The target was ribosomal RNA small subunit methyltransferase A from Phytoplasma.

Target sequence: MIKNEQHVFKKKYGQNFLNNSKILNLIVESAGISNKNIVEIGPGKGALTKLLVLKAKNILAYEIDFTLKKFLFFPKYCNIHIIYDNFLKRDIEKDFKQYFGSAQEEVVLVGNLPYHIVSAVLFKIFTISQIKSFTIMLQKELACRILSDPFVKNYNSLSVICQSLAIIDVIKIVKKTNFYPRPKVDGMVLKFTKKQFSLREENFLYNVFFKFLKIAFKQKRKQLINNFQDYLNISKSEIISFFVKYRIPLNIRAEEINILELQKIAKLFWSYFQR

Starting minibinder sequence: MKEELIKFAKDIIADNAESENFMSDLKEFLLEAVKGLTFSEKLTVFFGFYKATEEQQKKIIKKLKELNK

Modelled complex:
Amino acid sequence: MIKNEQHVFKKKYGQNFLNNSKILNLIVESAGISNKNIVEIGPGKGALTKLLVLKAKNILAYEIDFTLKKFLFFPKYCNIHIIYDNFLKRDIEKDFKQYFGSAQEEVVLVGNLPYHIVSAVLFKIFTISQIKSFTIMLQKELACRILSDPFVKNYNSLSVICQSLAIIDVIKIVKKTNFYPRPKVDGMVLKFTKKQFSLREENFLYNVFFKFLKIAFKQKRKQLINNFQDYLNISKSEIISFFVKYRIPLNIRAEEINILELQKIAKLFWSYFQR
Amino acid sequence: MKEELIKFAKDIIADNAESENFMSDLKEFLLEAVKGLTFSEKLTVFFGFYKATEEQQKKIIKKLKELNK
């Protein structure tokens, strides 16, 4: 079998394989994987995996496409295990105990995330306390949405959630010509470093801020005051009084407010209308 | 009991990976039901509810009412 770049590419799984060694090395160096337990999501044909086995303490990879098993064969290395299953369906604590020998040790995550499942994967990664940082490649449009500042069309609740929970660094914009099959858009490598929170900050984020974001961005093109009217049982006059009291423009939309100001407004709103 | 809520939330995140189904206010008793959970567990419940369809959200609320009886 002389090649083995022949593979039935499945749009269902969003398969686009990166083949540029300079970019792969940059991902490895930026992720900080030396002598650490590593999770890899979507190893594909193992291009990044081949670099990880040289430096990582242990690797646990999740690959949903079992037909890629023929490319993910590492007989010379005992520090890698590949689970052919959907990462989203796995019991991560059980997997960490079984394959890393501990459910409590720090883990670094790397992955190439297809567009269709990115938010679900991000949300799962954020819930895994052992993962302090992660470096992922995703379509540039979605990466730009996650990085979006206020007044940019793509700015939404995902942007605010991700930036509230992590410091996000752009590592590399990856031209679409580096992938096979070639995708419609460029990729981007982002490194997320999870923020640490006090108990007071955790309570604010979970009990106030993220609930506020659900309402504020319900229809992000609507004025913030109208989203509160439509989705809260609070009189229009009370909401207007709140906006006037705290000098919040009546015509402002959530997409026009930066994260720090969204947090300040959420604190004031919850205090003014609830307790 | 809390393990069932966490498991349910994890399943919703996985089952609704391709969409964001964002509906109506959480009831105050949901806040009480997650009392005592770790931050990671609270995030799991929140993100599960964030991904949940309206029908799934109603099932979560119904289950929590039964547990609080």

All structures and binding effects described here were predicted by computer rather than measured.

The first round made the substitution F39H in the binder's third helix, where the phenylalanine rested against the target's F197, E202 and L205. The modelled interaction got much weaker. Histidine still touched E202 and formed a hydrogen bond to the target's Y206, but it lost F197 and L205, suggesting that a polar contact was a poor trade for hydrophobic packing. The starting design remained the parent, the best design so far and the basis for the next substitution.

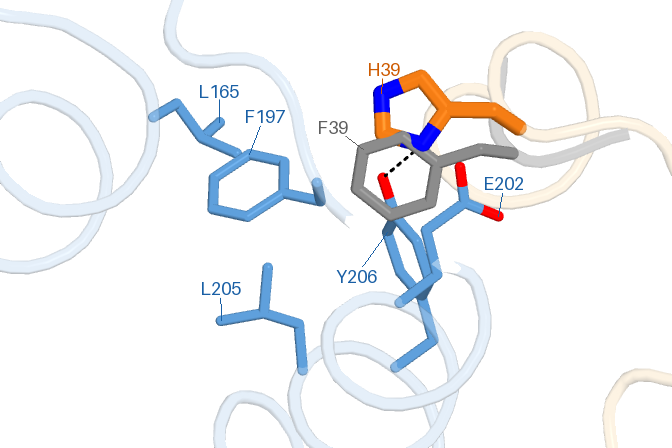
F39H, with the old side chain in gray, the new one in orange, and target residues L165, F197, E202, L205 and Y206 in blue. The close-ups each come from a single predicted structure, whose polar contacts are dashed; the text follows the consensus of the predictions, so the two can differ.

Round two tried E18K, reversing the charge of a binder loop residue that lay against the target's H116. Predicted binding was sharply reduced. The variant could not be placed on the target with confidence, so its contacts were unknown, though an acidic side chain may suit a neighboring histidine better than a basic one.

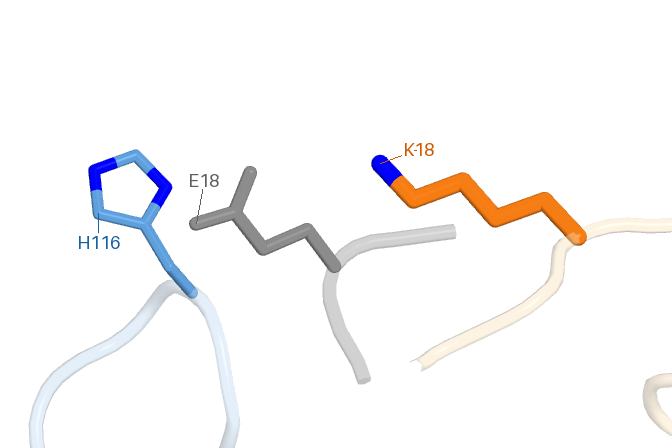
E18K laid onto the parent's pose, with target residue H116.

Next door in the same loop, A17I enlarged an alanine that touched the target's I117. This variant came out far behind the parent in the prediction. No reliable pose emerged, but one possibility is that the branched isoleucine needed more room than this close contact allowed.

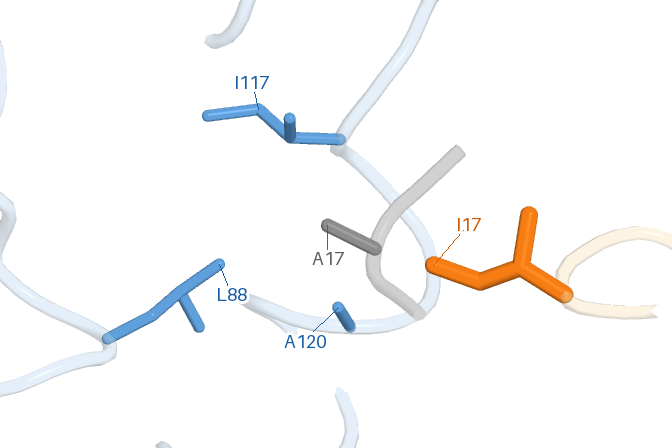
A17I overlaid on the parent's pose, near target residues L88, I117 and A120.

Round four returned to the third helix with K51E. The lysine donated a hydrogen bond to the target's S119 and leaned on its F123. The substitution was predicted to destabilize the complex severely, and it left the binder's position uncertain. Glutamate is shorter, oppositely charged and normally unable to donate a side-chain hydrogen bond, so it probably could not fill lysine's role.

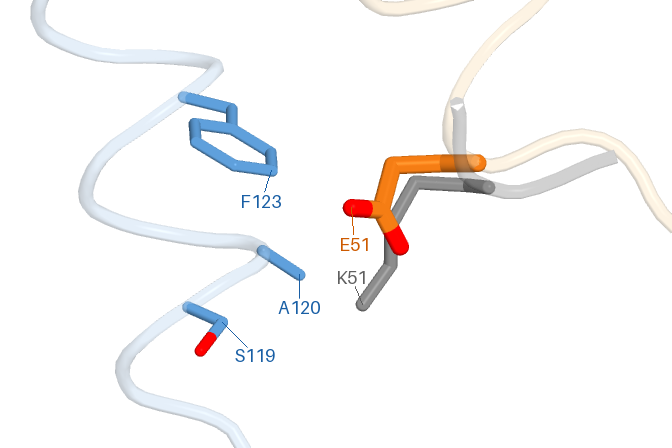
K51E beside target residues S119, A120 and F123.

Y50F removed just the hydroxyl from a third-helix tyrosine, which packed against the target's F123 and I161 and hydrogen-bonded to its S157. The modelled interface deteriorated badly, and there was no dependable pose to inspect. Since phenylalanine keeps the aromatic ring, the missing bond to S157 was the likeliest cause.

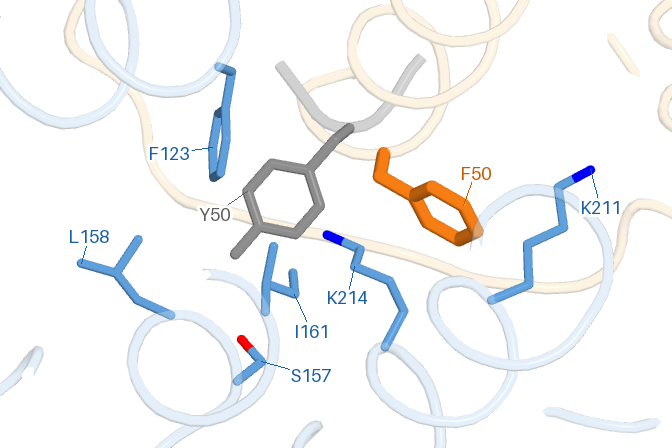
Y50F among target residues including F123, S157 and I161.

In the binder's first helix, A14G took away the methyl group that met the target's L88. Predicted binding fell far below the parent's. The new contacts could not be established, but glycine offers no side chain for packing and tends to loosen helices, and either effect could have contributed.

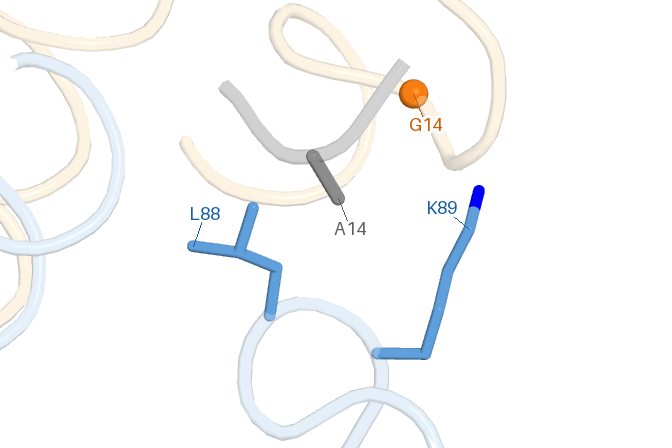
A14G placed on the parent's pose, with target residues L88 and K89.

Round seven tested S40D in the third helix. The serine sat against the target's T127 and hydrogen-bonded to that residue's backbone. The modelled interaction became far weaker, with no trustworthy arrangement of the two chains. If the serine hydroxyl was donating to a backbone carbonyl, aspartate would have replaced that bond with an unfavorable meeting of oxygens.

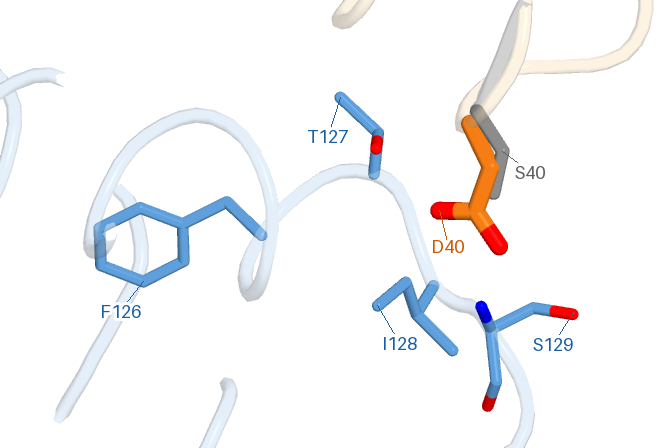
S40D laid onto the parent's pose, beside target residues F126, T127, I128 and S129.

F46W put a larger ring in the middle of the third helix, where phenylalanine nestled among the target's Y206, F210 and K214. In the prediction, the variant finished a long way behind. Its binding geometry was unresolved, so crowding by the bulkier tryptophan was only a plausible explanation.

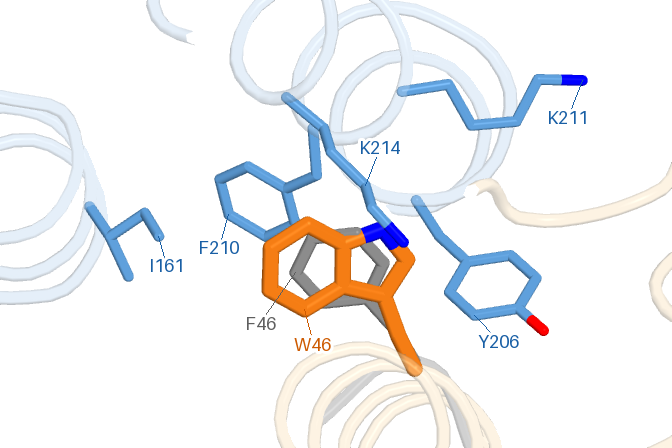
F46W with target residues I161, Y206, F210, K211 and K214.

Round nine exchanged one isomer for another with I13L, at a first-helix position touching the target's A120. Predicted binding was greatly reduced, and the binder had no well-defined placement. The two side chains share a size but branch at different carbons, which hints that shape mattered. The original contact alone did not explain so large a loss.

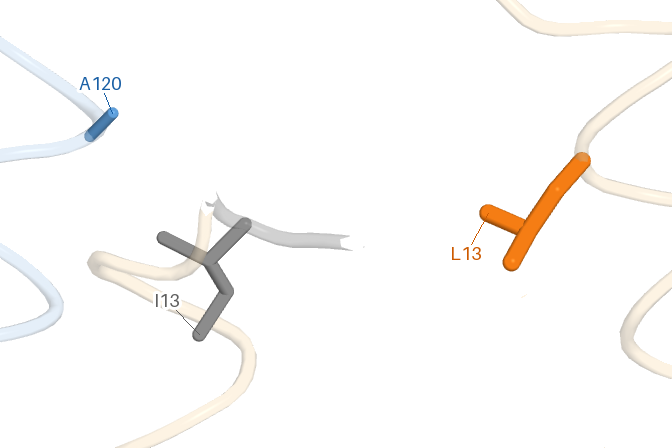
I13L overlaid on the parent's pose, next to target residue A120.

F47I replaced a third-helix ring surrounded by the target's F123, F126, T127 and I161. The modelled interface deteriorated sharply. Although no pose could be trusted, a reasonable inference is that the shorter isoleucine could not fill this largely hydrophobic patch as a flat aromatic ring did.

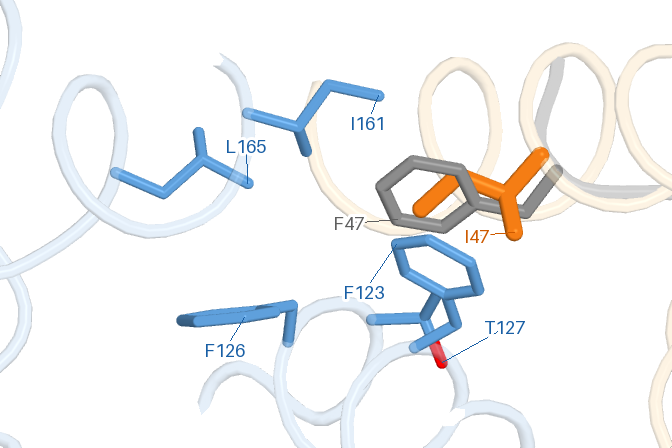
F47I among target residues F123, F126, T127, I161 and L165.

Round eleven tried F47V, putting a still smaller side chain in place of the ring that met the target's F123, F126, T127 and I161. It was predicted to destabilize the complex greatly, again without a settled pose. Both results suggested that hydrophobicity was not enough here without phenylalanine's reach and shape. The starting design was still the parent.

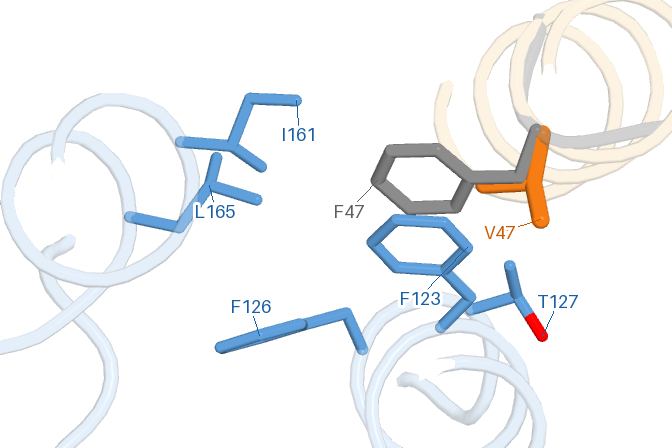
F47V placed on the parent's pose, with target residues F123, F126, T127, I161 and L165.

E32I changed a binder loop glutamate that had no consistent contact with the target. The modelled interaction got stronger, and the substitution was carried forward into a new parent. I32 made a hydrogen bond to the target's K211 through its backbone. Because glutamate has the same backbone atoms, the benefit was probably indirect, perhaps from a branched side chain favoring a loop shape that presented them to the target.

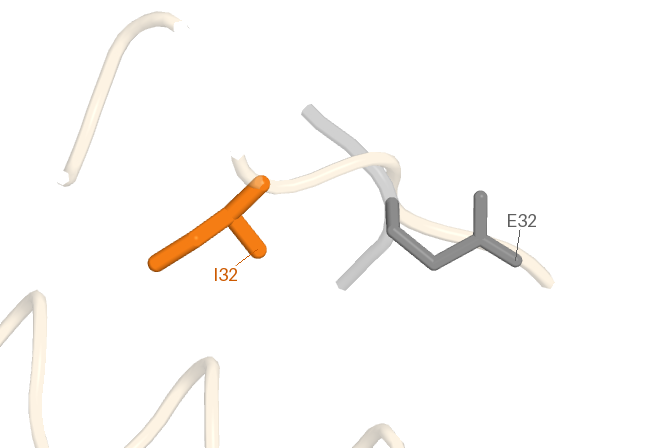
E32I, with the old binder laid onto the new pose and no target residue near enough to draw.

Round thirteen made K51V in the third helix. In the new parent, this lysine lay against the target's F123, without the earlier bond to S119. Predicted binding was reduced, so lysine stayed. Valine also touched F123, leaving the loss unexplained by contacts alone. Taken together with K51E, the result suggested that lysine's length or positive charge was useful.

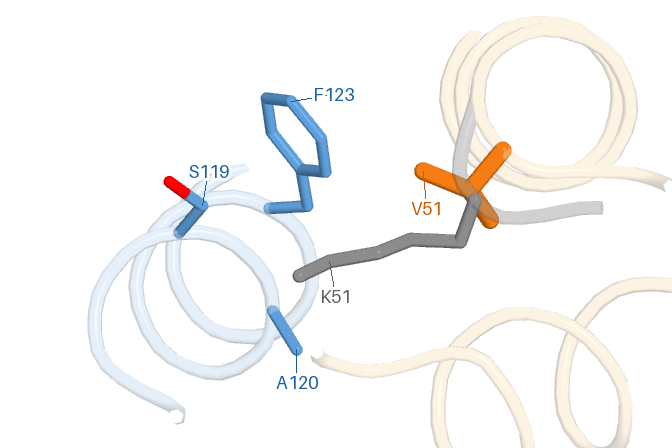
K51V beside target residues S119, A120 and F123.

L26N put a polar side chain at a binder loop position where leucine only grazed the target's K214. The variant came out ahead in the prediction and became the parent, now carrying both E32I and L26N. Asparagine made no lasting target contact itself, but the binder's F39 gained packing against the target's L165, and the binder's F49 against the target's K214. The altered loop may have let the third helix settle more snugly.

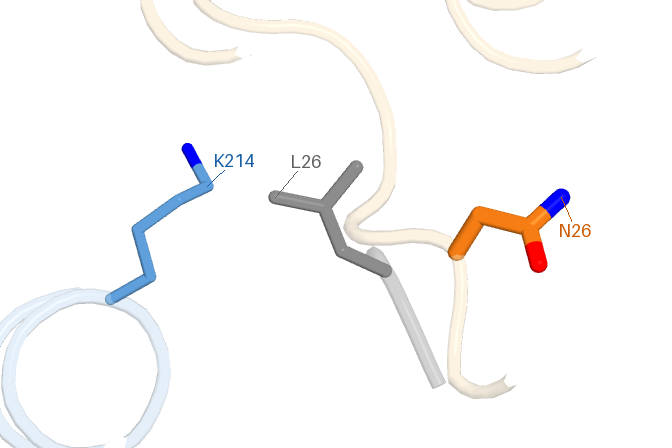
L26N with target residue K214.

Round fifteen tried M23K, at a binder loop methionine with no persistent partner on the target. Predicted binding was essentially unchanged, and the parent was kept. Lysine found no regular partner either, so this position probably contributed little to the interface.

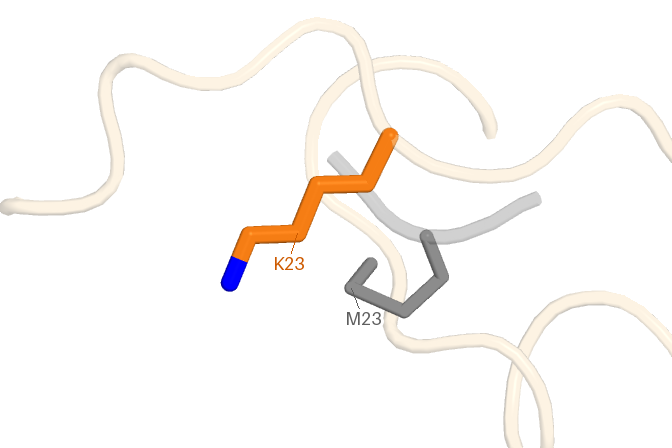
M23K, with no target residue close enough to be shown.

F39K placed a positive charge in the third helix, where the parent's phenylalanine touched the target's L165, F197, E202 and L205. The modelled interface deteriorated severely, and the substitution was dropped. Lysine formed a salt bridge with E202 and touched the target's Y206, but gave up L165, F197 and L205. The binder's V34 and F46 also lost contact with Y206, while its L43 gained it. As with histidine, a new polar interaction apparently could not repay the lost hydrophobic packing.

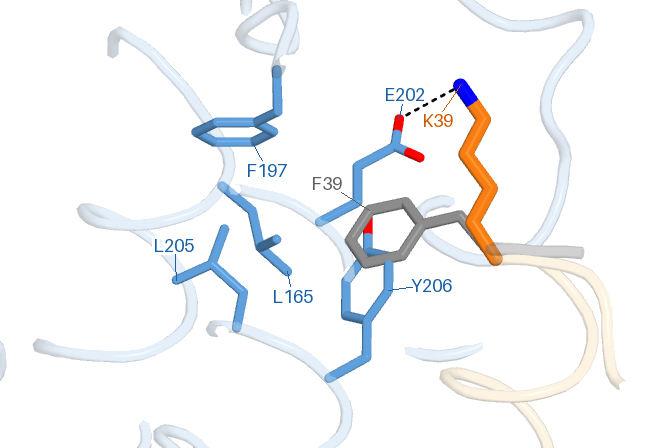
F39K among target residues L165, F197, E202, L205 and Y206.

The best design overall combined E32I and L26N, and its predicted binding was greatly improved over the start, with a confidently modelled interface.

Final minibinder sequence: MKEELIKFAKDIIADNAESENFMSDNKEFLLIAVKGLTFSEKLTVFFGFYKATEEQQKKIIKKLKELNK

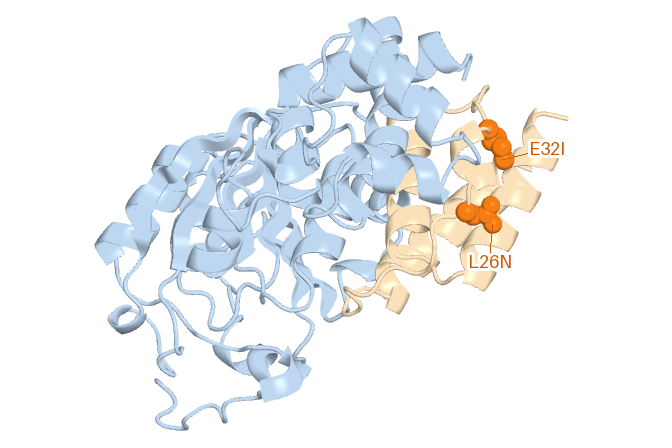
The whole final complex, with the target in pale blue, the binder in pale orange and the changed side chains, N26 and I32, as orange spheres.

For this target, the predictions favored a binder whose third helix laid aromatic rings along a largely hydrophobic surface. Phenylalanine was preferred at binder position 39, against the target's L165, F197 and L205; at 46, against its Y206 and F210; and at 47, against its F123, F126 and I161. Around those rings, the predictions favored side chains able to donate hydrogen bonds: the binder's S40 to the target's T127 backbone, Y50 to its S157, and the long, positive K51 to its S119. Toward the other end of the binder, they favored isoleucine at 13, alanine at 14 and 17, and glutamate at 18, facing the target's A120, L88, I117 and H116 respectively.

The predictions argued against polar residues at binder position 39, a larger ring at 46, smaller branched side chains at 47, acids at 40 or 51 and lysine at 18. Even changes as mild as I13L, A14G and Y50F were costly, though most positions saw only one alternative. The predicted gains came from loop positions that had made little or no contact, where isoleucine at 32 and asparagine at 26 seemed to help the binder fit while its main contact residues stayed intact.